The target is a PIN domain nuclease from Verrucomicrobiota.

Target sequence: MAPLIDTHVWIWWLSRLPRLSPKIISLLDEMPDRPFLSVASLWELSLLVEIGRVQLMPNAAAWLEQAIHPETVRLAQITRAVAVELFTFPKKFRRDPADRIIVATARALDLPLLTYDQGIRKSGLVKIWKPE

Starting nanobody binder, numbered sequentially along the chain: QVQLQESGGGLVQAGGSLRLSCAASGRTYGLRTTGWFRQAPGKEREFVAAVYLFSGSTYNADSVKGRFTISRDNAKNTVSLQMNSLKPEDTAVYYCAAKRGLNSPGTDYDYWGQGTQVTVSS

Here is the predicted structure of the unmutated complex.
């Protein structure tokens, strides 16, 4: 089953950063269903570029056009179901808006999430994607 | 699973022009970058130019900047390298390469053609 990927996995995958193993990169590259990506990740990318945390070749706009192309990812919108899911988190789940929307999207679509964020992985709020 | 075939190489006089083409076939779905590399006898393979296949953005090595132009035709699934103002130093086997990554244009290419010879005589 194709995962929902979080913002950092999306960047690491396409930019070939070593935070992802070659095995995971190959699985994402060859995945016929393509991974899902929340539109919240697009907003989060804009912030990361603005504050200098990420630099994208040759520039952010050109990189983004490649990175959101239908052959790359399936974009997931912030639907009514996603919005409802945002109200179901326990108070102890303290995350920034992008993380909350991404987890809510995975829950609303019943998708496993590919993330390396330990707080999200340990939360029990979302299925964690495992390669098979 | 992706096959790349170069064409357009040959012998040309210094100052002349050539146009190389790279045709991709097989499982081309998800290819995002195509580039050209060259290797002269006794030297290491070096990056020449690359194009992002969906945006059309390009990147050239300094040694060929202003003389070579890479372009794409997604309808024909081809990428071309227009080489102008050729010099004897441009003599090399030219390789087409493709990848699914968006990282540095000179690294981590997944698929390679067999190469086409370009010889620039003085």
């Amino acid at each position: 089953m194709a995962p929902l990927i979080d913002t950092h996995v999306w960047i690491w995958w396409l930019s070939r950063l070593p935070r992802l193993s070659p095995k995971i990169i190959s699985l994402l590259d060859e995945m016929p269903d393509r991974p899902f990506l929340s539109v919240a990740s697009l907003w989060e990318l804009s912030l990361l570029v603005e504050i200098g945390r990420v630099q994208l070749m040759p520039n952010a706009a050109a990189w983004l056009e490649q990175a959101i192309h239908p052959e790359t990812v399936r974009l997931a919108q912030i639907t009514r179901a996603v919005a409802v899911e945002l109200f179901t988190f326990p108070k102890k789940f303290r995350r920034d808006p992008a993380d909350r929307i991404i987890v809510a999207t995975a829950r609303a679509l019943d998708l496993p999430l590919l993330t390396y964020d330990q707080g999200i992985r340990k939360s029990g709020l979302v299925k964690i994607w495992k390669p098979e | 699973q992706v096959q790349l075939q170069e064409s357009g190489g040959g012998l040309v006089q210094a100052g002349g022009s050539l146009r190389l083409s790279c045709a991709a076939s097989g499982r081309t779905y998800g290819l995002r970058t195509t580039g050209w590399f060259r290797q002269a006898p006794g030297k290491e393979r070096e990056f020449v130019a690359a194009v992002y296949l969906f945006s059309g953005s390009t990147y050239n090595a300094d040694s060929v900047k202003g003389r070579f132009t890479i372009s794409r035709d997604n309808a024909k699934n081809t990428v071309s390298l227009q080489m102008n103002s050729l010099k004897p130093e441009d003599t090399a086997v030219y390789y087409c390469a493709a990848k699914r990554g968006l990282n540095s244009p000179g690294t981590d290419y997944d698929y390679w053609g067999q190469g086409t010879q370009v010889t620039v005589s003085s």

All structures and binding effects here are model predictions, and experiments might show something different.

Can you tell whether G101R, in the binder's CDR3, affects binding?

Prediction: It seems to; binding weakens. Glycine only grazes target L14 and R16. Arginine forms a salt bridge with target D29 and a hydrogen bond to the target's W13 backbone, but brings its positive charge close to target R16. Binder Y29 also loses its contacts with target R34 and E71. These costs may outweigh the new bonds.

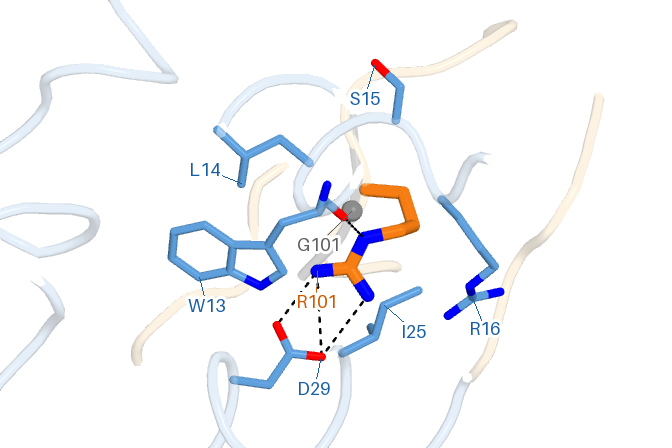
G101R is shown near target W13, R16 and D29, with the old side chain gray, the new one orange and target residues blue. Dashes in these pictures mark polar contacts in a single prediction; some don't hold up in repeat predictions, and the text doesn't count them.

What consequence does Y29R, in CDR1, have for binding?

Prediction: Essentially none. Tyrosine lies against target R34 and E71 and hydrogen-bonds to R34, whereas arginine bonds to the backbone of target M31. The even trade suggests that the ring is dispensable. The starting design remains the parent.

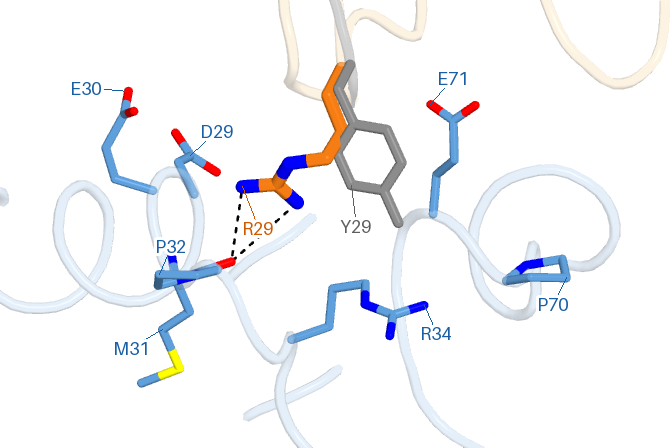
Y29R is shown with target M31, R34 and E71.

True or false: the CDR3 mutations R100E, G101E and L102T together would boost affinity?

Prediction: False; affinity drops sharply, and the mutant has no reliable placement on the target. In the parent, R100 rests against target D29, while L102 contacts target L14, W63, Q66 and A67. Adding acids near D29 and shrinking the leucine could both hurt, but their effects cannot be separated.

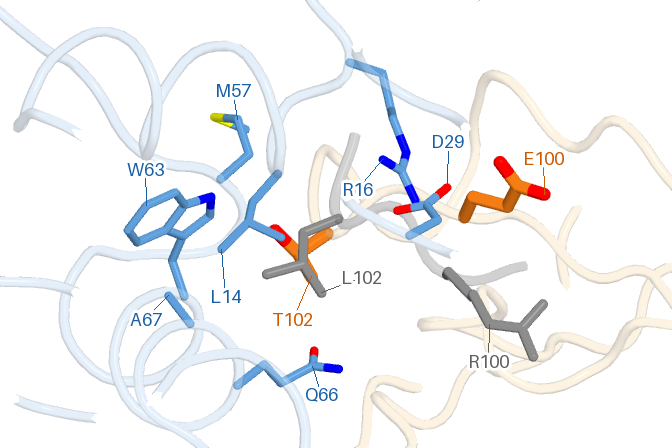
L102T and R100E are shown with target L14, D29, W63 and Q66.

Does binding survive R32T in CDR1, plus G101D and N103E in CDR3, intact?

Prediction: No, it weakens greatly, and the binding arrangement becomes uncertain. The parent's R32 touches target L14 and hydrogen-bonds to Q66 and T72, while its N103 lies against target S15 and R16. Acids might seem to suit R16, yet this combination gains nothing from them.

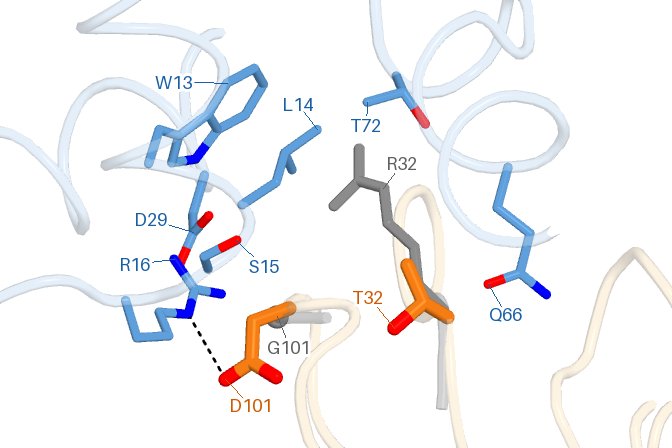
R32T and G101D are shown with target L14, R16, Q66 and T72.

Up, down, or flat: binding after L102E alone?

Prediction: Far down, with no dependable bound structure. Leucine nestles among the target's helical L14, W63, Q66 and A67, and its backbone hydrogen-bonds to that of L14. Glutamate would probably have to shed water to enter this largely nonpolar site, with no positive partner to compensate.

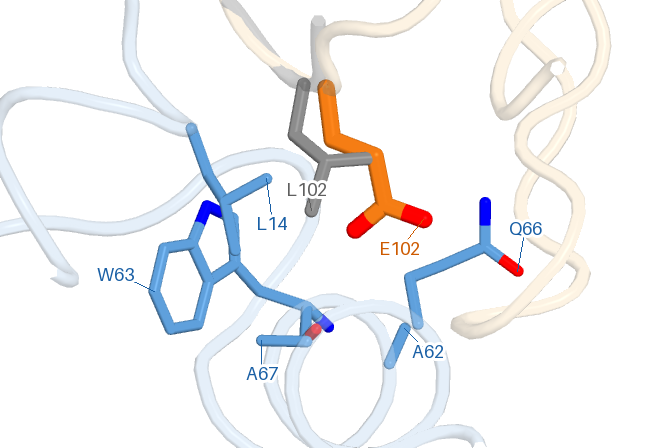
L102E, laid onto the parent's pose, is shown with target L14, W63, Q66 and A67.

Can you tell whether Y52W, in CDR2, affects binding?

Prediction: It seems to; binding improves. Tyrosine contacts target M57, P58 and Q66 and hydrogen-bonds to the M57 backbone. Tryptophan gives up that bond but keeps all three neighbors, and its broader ring plausibly covers the nonpolar methionine and proline better. Binder R27 also gains a hydrogen bond to the backbone of target E30. This mutant becomes the parent.

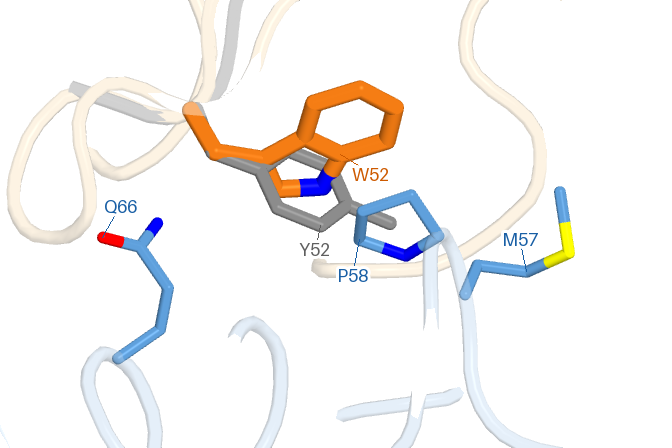
Y52W is shown with target M57, P58 and Q66.

What consequence does N103L have for binding?

Prediction: Binding becomes much weaker, and the mutant finds no convincing position. Asparagine sits against target S15 and R16. Leucine is similar in size but nonpolar, so the loss suggests that this polar spot, or the shape of CDR3, depends on asparagine's particular geometry and chemistry.

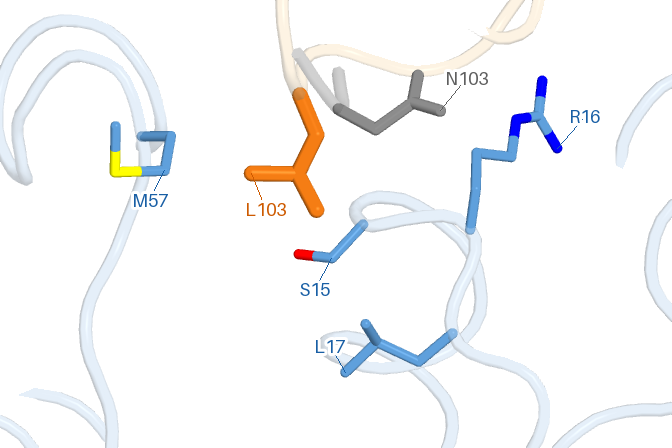
N103L is shown with target S15 and R16.

True or false: Y29S, together with F54H and S57D in CDR2, would boost affinity?

Prediction: True, affinity goes up. Serine gives up tyrosine's contacts with target R34 and only brushes E71. Histidine keeps phenylalanine's backbone hydrogen bond to target Q66 and its packing against Q66 and H69, but leaves E71. Aspartate settles against target P58, while binder S55 loses contact with target E65 and its bond to Q66. These contacts do not readily explain the gain. All three mutations pass into the new parent.

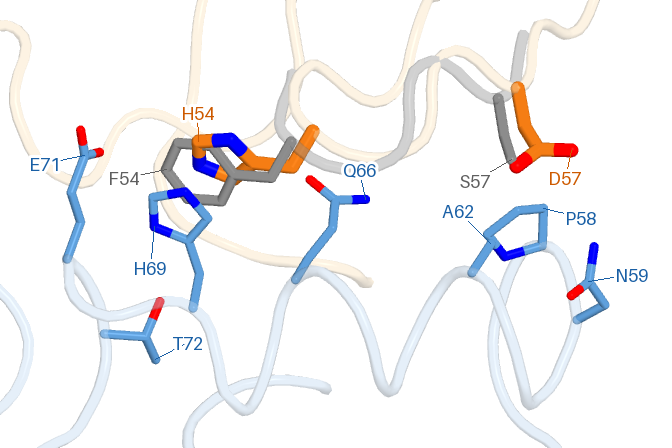
F54H and S57D are shown with target P58, Q66, H69 and E71.

Does binding survive G30S, G101I and N103D intact?

Prediction: No, it weakens severely, leaving no trustworthy complex. In the parent, the CDR1 residue G30 hydrogen-bonds through its backbone to target E71. Replacing two glycines may restrict the loops, and aspartate adds a charge beside target S15 and R16. Any of these changes could be responsible.

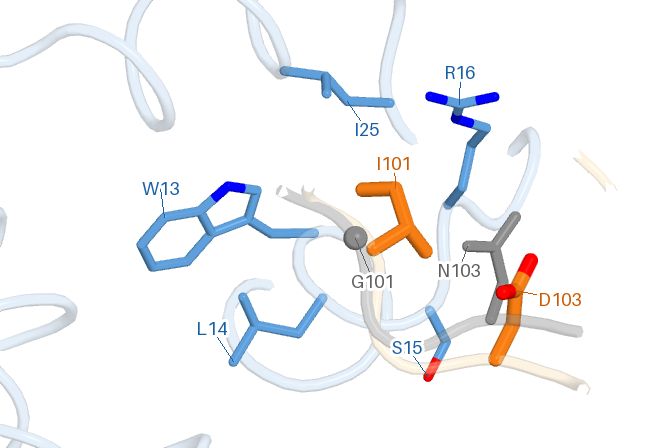
G101I and N103D are shown with target L14, S15 and R16.

Up, down, or flat: binding after S29R, R32N and H54D?

Prediction: Steeply down. R29 reaches target E71, but N32 exchanges arginine's contacts with target L14 and T72 for a backbone hydrogen bond to Q66. D54 loses histidine's bond to Q66 and its contact with target H69, and places a negative charge near target E65. That repulsion is a plausible contributor, though it is not tested alone.

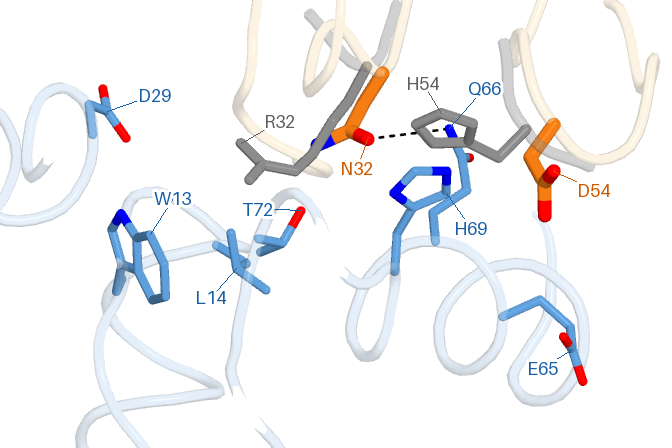
R32N and H54D are shown with target L14, E65, Q66, H69 and T72.

Can you tell whether H54Y, G101K and N103D together affect binding?

Prediction: They seem to; binding weakens greatly, and the binder shifts on the target. Y54 moves its backbone hydrogen bond from target Q66 to H69. K101 lies against target S15 and R16, which D103 has left. Binder R32 and R100 end up near the like-charged target R16, and binder G30 loses its bond to target E71. The rearrangement obscures each mutation's share.

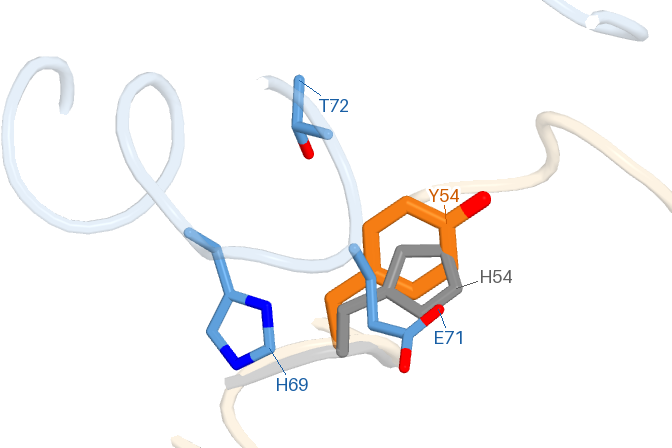
H54Y is shown with target H69, E71 and T72, with the parent laid onto the mutant's pose.

What consequence do R27K, L102Y and N103Q have for binding?

Prediction: Binding becomes far weaker, with no well-defined placement. R27, in CDR1, only skims target D29, E30 and M31, so suspicion falls more on CDR3. Tyrosine may be too bulky for the leucine site beside target W63, and glutamine too long for the spot beside target S15 and R16.

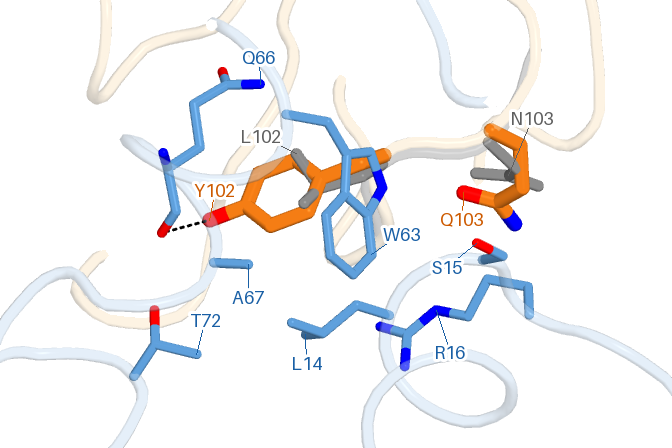
L102Y and N103Q are shown with target L14, S15, R16 and W63.

True or false: P105L, in CDR3, would boost affinity?

Prediction: False; affinity falls a long way. Proline hardly meets target M57, whereas leucine presses against both M57 and P58. However, binder G30 loses its bond to target E71, and binder R32 leaves target T72 for a place near D29 and the like-charged R16. Proline's rigidity may hold CDR3 in a shape that matters more than the added contact.

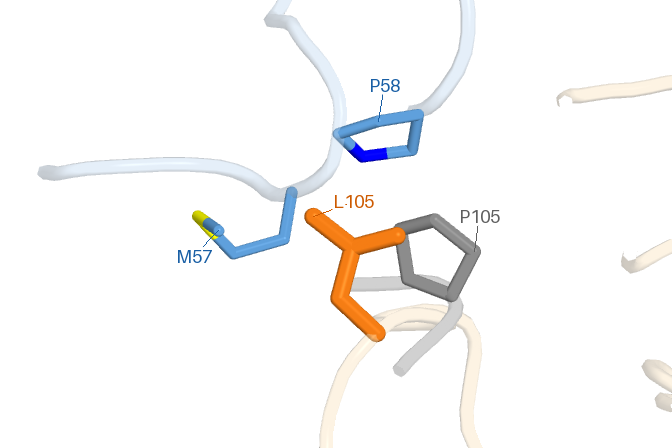
P105L is shown with target M57 and P58, with the parent laid onto the mutant's pose.

Does binding survive R32L, S55A and R100K intact?

Prediction: Yes, and it improves. L32 gives up arginine's contacts with target L14 and T72 to lie against Q66, bonding to it through the backbone. A55 keeps serine's contact with target A62 and adds packing and a backbone hydrogen bond to Q66. K100 stays against target D29 and gains a salt bridge with E30, to which binder Y111 now hydrogen-bonds. Closer packing and charge pairing may both help, though no single mutation can be credited. This mutant becomes the parent.

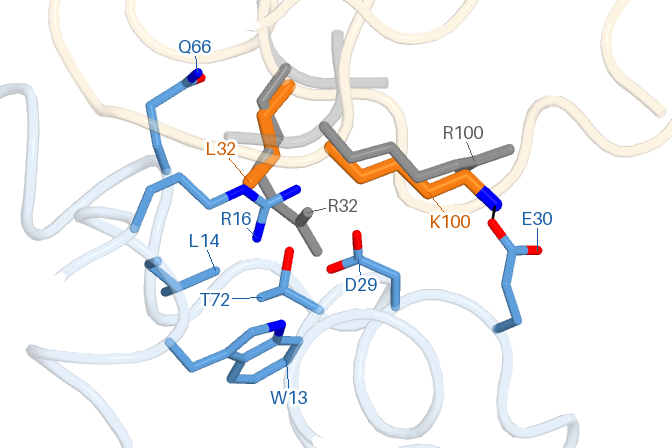
R32L and R100K are shown with target D29, E30, Q66 and T72.

Up, down, or flat: binding after the CDR3 mutations L102H, N103W and D110N?

Prediction: Well down. H102 keeps leucine's contacts and adds a hydrogen bond to the backbone of target W63. N110 removes a negative charge near target D29 and bonds to target R16. But W103 holds no lasting contact where asparagine met target S15 and R16, and binder A55 no longer packs against target Q66. The loss at 103 is a likely cause, though histidine's polarity may also count.

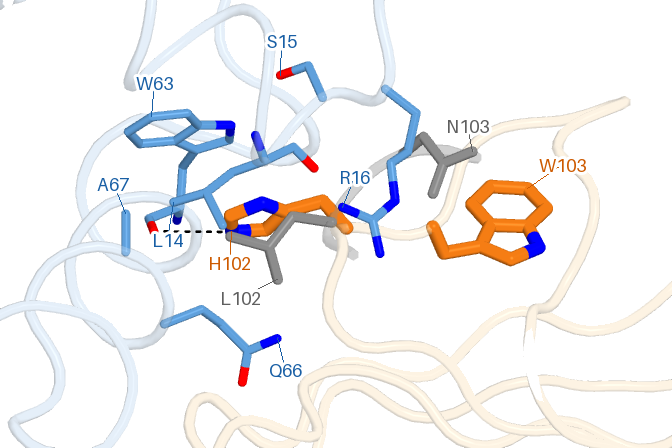
L102H and N103W are shown with target L14, S15, R16 and W63.

The best design carries Y29S, R32L, Y52W, F54H, S55A, S57D and R100K. It is predicted to bind far better than the start, with a confidently modelled interface.

Final sequence: QVQLQESGGGLVQAGGSLRLSCAASGRTSGLLTTGWFRQAPGKEREFVAAVWLHAGDTYNADSVKGRFTISRDNAKNTVSLQMNSLKPEDTAVYYCAAKKGLNSPGTDYDYWGQGTQVTVSS

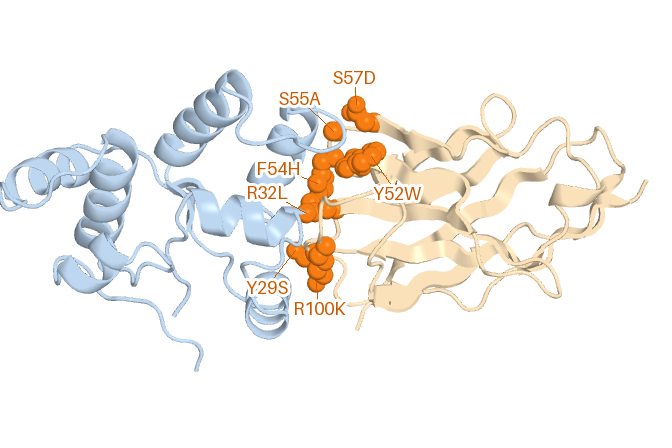
The final complex is shown with the target pale blue, the binder pale orange and the mutated side chains as orange spheres.

For this target, the predictions favor leucine at binder position 102, against target L14, W63, Q66 and A67, and asparagine at 103, beside target S15 and R16. They also favor a large aromatic, tryptophan, at 52, over target M57 and P58.

Other preferences rest on combined mutations and are less certain. Binder L32, H54 and A55 gather around target Q66, each with a backbone hydrogen bond to it. Binder K100 supplies a positive charge for target D29 and E30, binder D57 meets target P58 and N59, and binder G30 bonds to target E71. Position 29 can do without a ring.

The predictions argue against replacing binder G101, L102, N103 or P105, since every mutant that does so fares worse, even when it gains contacts. More tentatively, they disfavor acids near target D29 or E65 and extra positive charge beside target R16.